The target is ribose 5-phosphate isomerase B, a bacterial enzyme that interconverts ribose 5-phosphate and ribulose 5-phosphate.

Target sequence: MDIYVGADHAGFELKQLLLPLLAPYGRVVDVGTHSNESVDYPDFARLVCEGVQGHENACGVLICGTGVGMSIAANRFNGIRAALCHDGGFTARLARQHNDANVLCLGSRLSTLELASASVTLFFETSFEGGRHSRRVEKLESLCE

Starting design, a 77-residue minibinder: NEKRKERRKLRRYIRIIERVIIRLIEKLERVERELEDSDDGDADAKYNRERREILIITIRGQIKTLIRYIRELEAVN

Folding the sequences together gives this model.
Amino acid sequence: MDIYVGADHAGFELKQLLLPLLAPYGRVVDVGTHSNESVDYPDFARLVCEGVQGHENACGVLICGTGVGMSIAANRFNGIRAALCHDGGFTARLARQHNDANVLCLGSRLSTLELASASVTLFFETSFEGGRHSRRVEKLESLCE
Amino acid sequence: NEKRKERRKLRRYIRIIERVIIRLIEKLERVERELEDSDDGDADAKYNRERREILIITIRGQIKTLIRYIRELEAVN
Repeated sequence: MDIYVGADHAGFELKQLLLPLLAPYGRVVDVGTHSNESVDYPDFARLVCEGVQGHENACGVLICGTGVGMSIAANRFNGIRAALCHDGGFTARLARQHNDANVLCLGSRLSTLELASASVTLFFETSFEGGRHSRRVEKLESLCE
Repeated sequence: NEKRKERRKLRRYIRIIERVIIRLIEKLERVERELEDSDDGDADAKYNRERREILIITIRGQIKTLIRYIRELEAVN
């Protein structure tokens, strides 16, 4: 699995701390940012989402101050199902099980490292349930046309 | 010199993961105490039982990650 990881300046330090926690789940592609200097979050959402769009076996992680901007930006890309997760794994598990989410969004100002680690763990270790959820995901995908 | 840089990186990762595991265990202990003090039908108890499950899954995953990096550190020579 390829895991594309991006953050703006507010998410940079959390990204650096999460990189070792992501490595066991696949090949990590860190698209930046690479410092605390001010940048524009949509640029990194684009790089991650373009990487994920091309592959069944790819996921993304996007981090900004609250995760909200990254979630909004990511969900503008066809085939991207981004989930904003602040609650230490509850939402991340359900987003995988029910929504087949392929991008995890985190907020550095809203999560501790241990809460973010729980979201990462549950996101990458939880399978999509399929069944009735598959039809709903198909309807969701038709909205992005 | 490259081996020294790699060993420093791996030791830093190990410290990060150890800190995460310790904090998760502390949270788990608090959740288990709360469950001991609550009624089974309580809405807070249902939430805390799910919280406990998530913490256990997360701790197991981070222990696997820790073991992976310890093995990588031992292999650097």

The site is mostly helical. The binder's first helix lies against target Leu17, Pro20, Leu21, Leu113 and Glu114, while its second runs from target Phe90 and Arg93, past Leu122, to Pro24. Every structure and binding outcome here comes from computational prediction rather than measurement. Each candidate carries mutations to the template, the best binder design so far.

## Candidate 1

What does Arg19Tyr + Lys27Arg + Ile54Leu do?

Predicted affinity is about unchanged, so the template stays. On the first helix, Tyr19 rests against target Leu113 and Arg27 forms a salt bridge with target Glu114. On the second, Leu54 gives up isoleucine's contact with target Gly89, and Glu50 loses its salt bridge to target Arg93. Gains and losses may cancel.

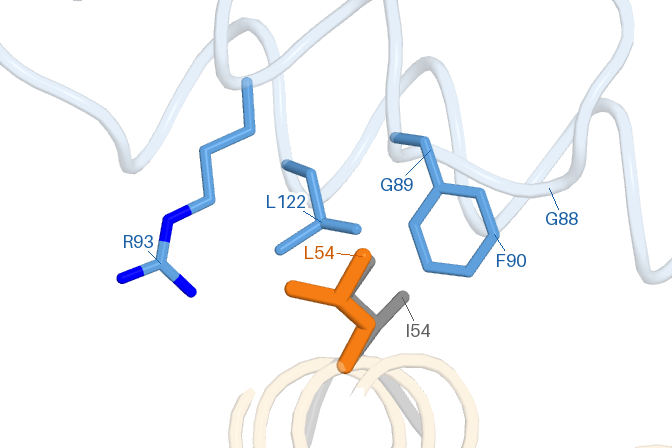
Ile54Leu near target Gly89, Phe90, Arg93 and Leu122, with the old side chain gray, the new one orange and target residues blue. Throughout, dashed lines are the polar contacts of just the one model drawn; the description keeps to bonds found in a majority of the models.

## Candidate 2

How does Gln62Ser + Lys64Arg fare?

It comes out ahead in the prediction and becomes the template. Lys64 has no steady partner, whereas Arg64 pairs with the negative charge of target Glu125. Ser62 gives up glutamine's hydrogen bond to target Thr121. The new salt bridge plausibly outweighs that loss, though neither mutation is tested alone.

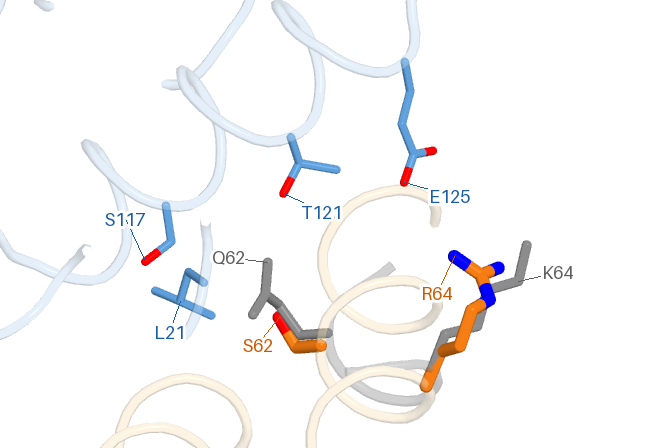
Gln62Ser + Lys64Arg with target Leu21, Thr121 and Glu125.

## Candidate 3

What follows from Val20Asn + Glu50Ala + Ile54Val?

Predicted binding is far weaker, and the binder cannot be placed reliably. In the template, Val20 touches target Leu113, Glu50 pairs with target Arg93, and Ile54 nestles among target Gly89, Phe90 and Leu122. Adding polarity, removing a charge and trimming a side chain probably loosens both helices.

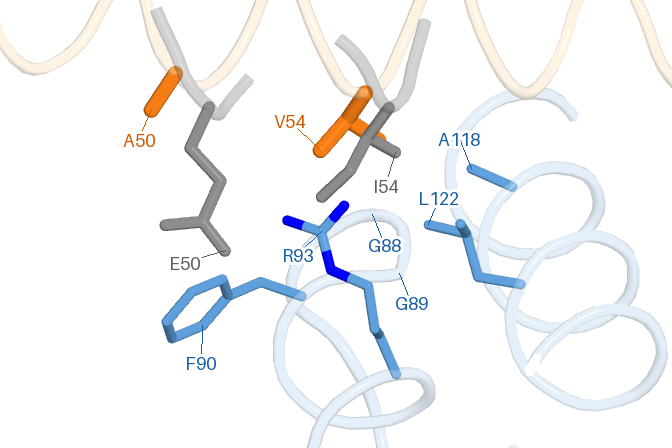
Glu50Ala + Ile54Val with target Phe90, Arg93 and Leu122.

## Candidate 4

Where does Ile17Met + Glu50Asp + Ile54Leu land?

It lands behind in the prediction. Met17 sits closer to target Pro20 and Leu21, and Leu54 adds contact with target Arg93, but the shorter Asp50 loses the salt bridge to that arginine. This may contribute, although candidate 1 loses the same bridge at no net cost.

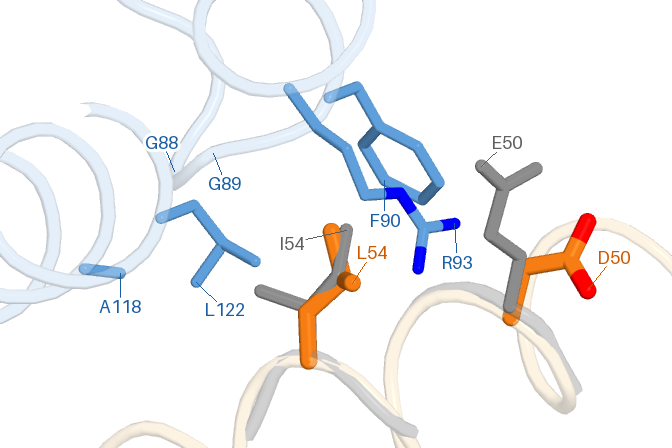
Glu50Asp + Ile54Leu beside target Phe90, Arg93 and Leu122.

## Candidate 5

How does Arg68Tyr + Tyr69Asn compare with the template?

It is a poorer predicted binder. Near the end of the second helix, Arg68 and Tyr69 hydrogen-bond to the target backbone at Ala23 and Pro20, respectively. Both bonds disappear: Tyr68 lies against target Ala23 and Pro24, while Asn69 only grazes Pro20. The added packing apparently fails to compensate.

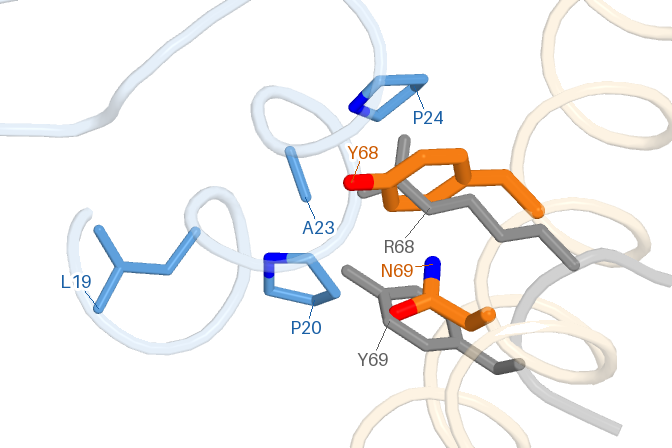
Arg68Tyr + Tyr69Asn with target Pro20, Ala23 and Pro24.

## Candidate 6

What is the effect of Tyr47His + Glu50Ala + Ile54Val?

Predicted affinity falls sharply. His47 and Val54 both lose their predecessors' contact with target Phe90, and Ala50 cannot pair with target Arg93. Uncovering the aromatic ring while removing a neighboring salt bridge is a likely cause.

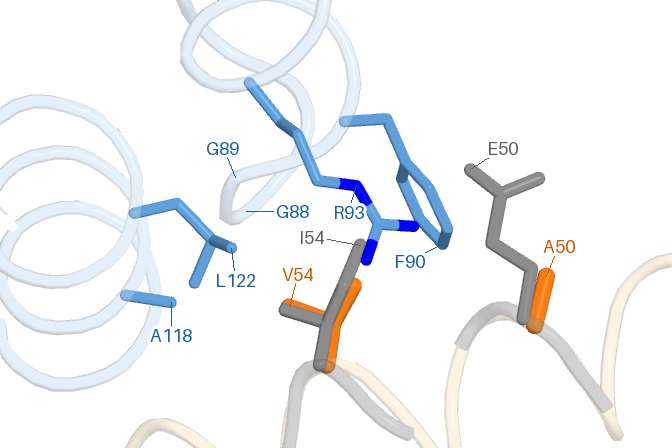
Glu50Ala + Ile54Val near target Gly89, Phe90 and Arg93.

## Candidate 7

What happens with Glu50Ala + Glu53Asp + Ile57Val?

The candidate comes out far behind in the prediction. Val57 still touches target Leu122, but both salt bridges to target Arg93 vanish, since Ala50 has no charge and Asp53 seems too short. That arginine appears to favor long acidic partners.

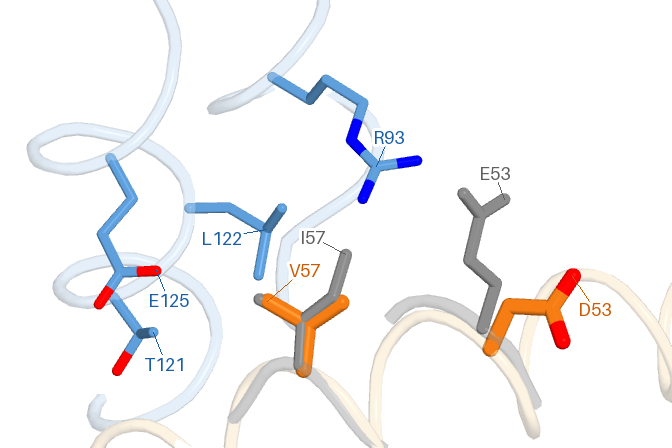
Glu53Asp + Ile57Val with target Arg93 and Leu122.

## Candidate 8

Which way does Arg23Asn + Glu53Trp move predicted affinity?

Predicted affinity falls. Asn23 still meets target Glu114, though without a complementary charge. Trp53 merely brushes target Arg93 where glutamate forms a salt bridge, and binder Ile57 slips off target Leu122. Poorer charge matching on either helix could be responsible.

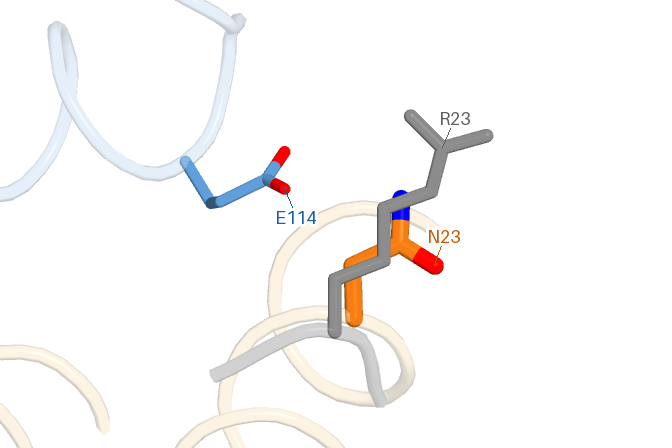
Arg23Asn beside target Glu114.

## Candidate 9

How does the design respond to Val20Ser + Ile54Ser + Thr58Tyr?

It becomes a far poorer predicted binder, with no dependable bound arrangement. The serines remove nonpolar surface that meets target Leu113, Phe90 and Leu122 in the template. Tyrosine may also be too bulky for Thr58's place against target Ala118 and Thr121.

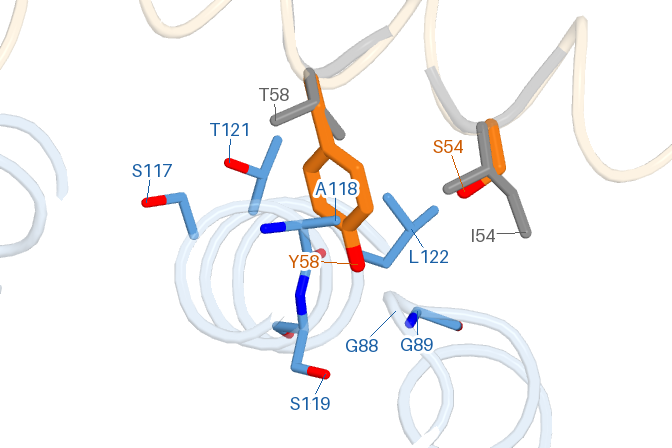
Ile54Ser + Thr58Tyr laid onto the template's pose, near target Gly89, Ala118, Thr121 and Leu122.

## Candidate 10

What comes of Val20Leu + Arg51Lys + Thr65Ala?

Predicted affinity rises, and all three mutations enter the template. Val20 reaches only target Leu113, while the longer Leu20 also meets target Leu21, Glu114 and Ser117. Lys51 keeps the contact with target Phe90, and Ala65 sits more loosely on target Pro24. Fuller packing by Leu20 is the likeliest explanation, though its effect is not isolated.

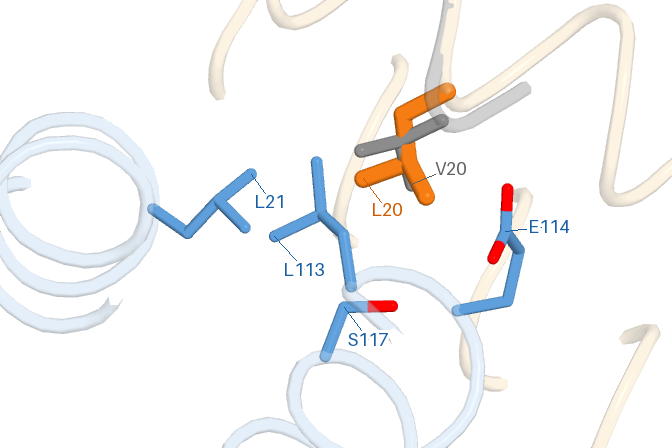
Val20Leu among target Leu21, Leu113, Glu114 and Ser117.

## Candidate 11

How does Ile57Pro + Arg68Phe turn out?

Predicted binding is weaker. Pro57 keeps little of isoleucine's hold on target Leu122, and Phe68 retains target Ala23 but loses Pro24. Binder Glu50 and Tyr69 also lose their salt bridge and hydrogen bond. Proline, which lacks a backbone hydrogen-bond donor, may distort the second helix.

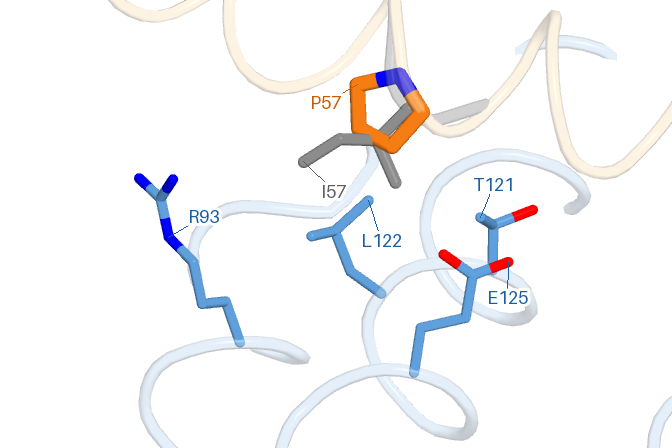
Ile57Pro near target Thr121, Leu122 and Glu125.

## Candidate 12

What does Ile16Tyr + Ile17Glu bring?

Predicted affinity falls steeply, and no trustworthy placement emerges. In the template, Ile16 rests on target Leu17, and Ile17 lies near target Pro20 and Leu21. A bulky ring may crowd this nonpolar patch, and burying a charge there is probably costly.

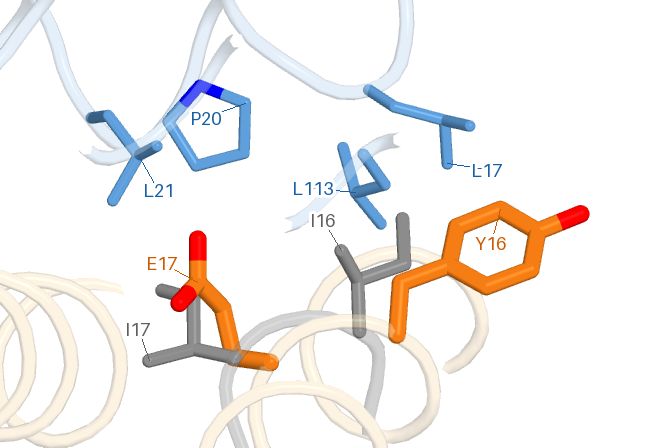
Ile16Tyr + Ile17Glu with target Leu17, Pro20 and Leu21.

## Candidate 13

How does Arg68Tyr + Tyr69Asn fare on the current template?

This time it is a better predicted binder and is carried forward. Tyr68 covers target Ala23 and Pro24 as arginine does, Asn69 preserves the backbone hydrogen bond to target Pro20, and binder Ile17 and Ala65 settle onto target Leu21.

Unlike in candidate 5, Arg68 has no hydrogen bond to lose. The mutations from candidate 10 may also let the helices sit closer, bringing the short asparagine within reach. The same mutations can thus have opposite effects in different backgrounds.

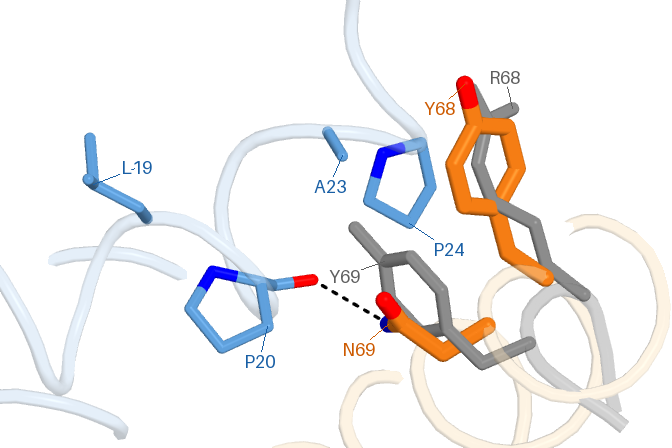
Arg68Tyr + Tyr69Asn beside target Pro20, Ala23 and Pro24.

## Candidate 14

Where does Ile17Ala + Asn69Leu leave the design?

It ends up far behind in the prediction. Ala17 no longer reaches target Leu21. Leu69 touches target Pro20, but its side chain cannot replace asparagine's hydrogen bond. Either loss, or both, could explain the drop.

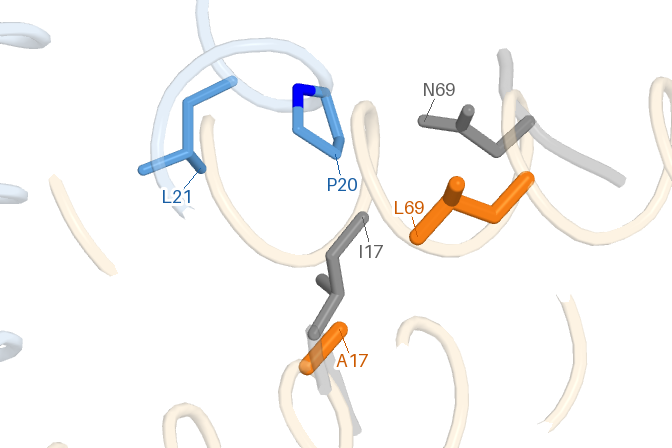
Ile17Ala + Asn69Leu with target Pro20 and Leu21.

## Candidate 15

What results from Leu20His + Glu50Tyr?

Predicted binding is much weaker, despite new hydrogen bonds from His20 to target Ser117 and from Tyr50 to the backbone of target Phe90. The salt bridges from binder Glu50 to target Arg93 and from binder Arg23 to target Glu114 disappear, and binder Tyr47 leaves Phe90. Polar histidine may also sit poorly between target Leu21 and Leu113.

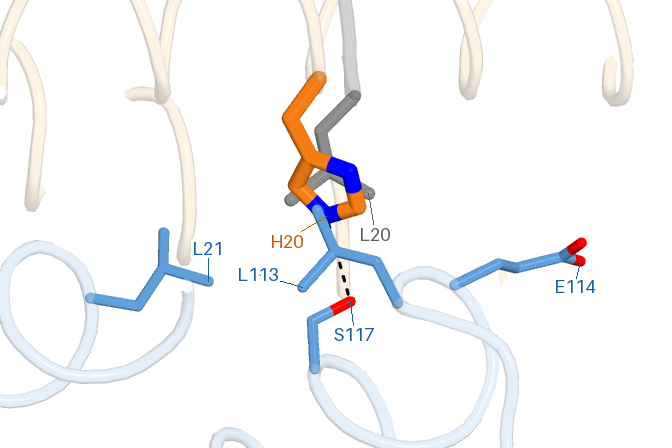
Leu20His among target Leu21, Leu113, Glu114 and Ser117.

## Candidate 16

How does Leu20Ala + Ile54Val + Tyr68Glu perform?

It is a much poorer predicted binder. Glu68 stays on target Ala23 and Pro24, but Ala20 loses all steady contact. Binder position 54 moves from target Gly89, Phe90 and Leu122 to Glu114 and Leu115, suggesting that the binder slides when both nonpolar side chains shrink.

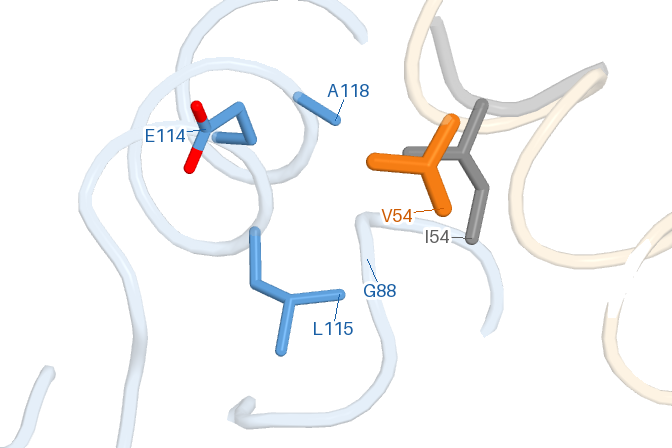
Ile54Val near target Glu114 and Leu115, with the old binder laid onto the new pose.

## Candidate 17

What is the outcome of Ile16Leu + Tyr68Trp?

Predicted affinity holds roughly level, and the template stays. Leu16 keeps target Leu17 and adds Leu113, while Trp68 covers target Ala23 and Pro24 as tyrosine does. Both mutations preserve the side chain's general character, which may be why little changes.

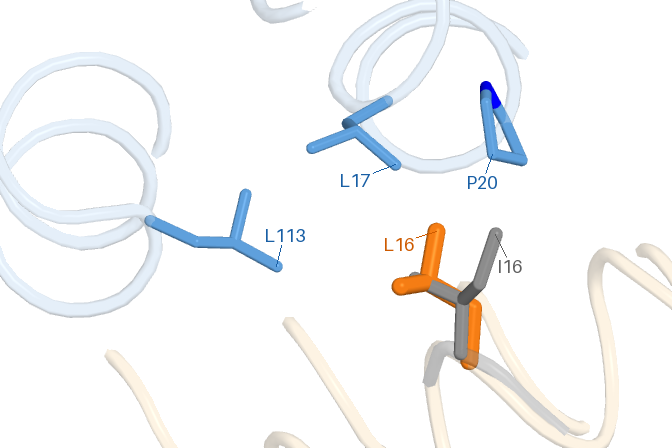
Ile16Leu with target Leu17, Pro20 and Leu113.

## What the predictions favor

The best design is candidate 13, a far better predicted binder than the start. It carries Val20Leu + Arg51Lys + Gln62Ser + Lys64Arg + Thr65Ala + Arg68Tyr + Tyr69Asn.

Final sequence: NEKRKERRKLRRYIRIIERLIIRLIEKLERVERELEDSDDGDADAKYNREKREILIITIRGSIRALIYNIRELEAVN

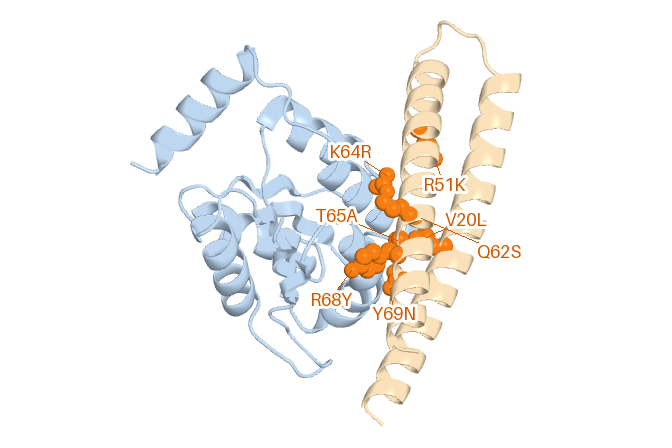
The final complex, with the target pale blue, the binder pale orange and side chains that differ from the start as orange spheres.

On the binder's first helix, the predictions favor sizable aliphatic side chains at positions 16, 17 and 20, covering target Leu17, Leu21 and Leu113. Binder Arg23 complements target Glu114.

On the second helix, they favor Tyr47 and Ile54 around target Phe90, Ile57 on target Leu122 and a compact Thr58 against target Ala118. Long charged side chains flank this packing: binder Glu50 and Glu53 for target Arg93, and binder Arg64 for target Glu125. An aromatic residue at binder position 68 with a hydrogen-bonding Asn69 suits the target stretch from Pro20 to Pro24, but that pairing comes out ahead only with binder Leu20, Lys51 and Ala65 present.

Because the mutations come in groups, these individual roles remain inferences. Taken together, the predictions argue against small or polar residues at binder positions 17, 20 and 54, proline within the second helix, and shortening or neutralizing the glutamates that face target Arg93.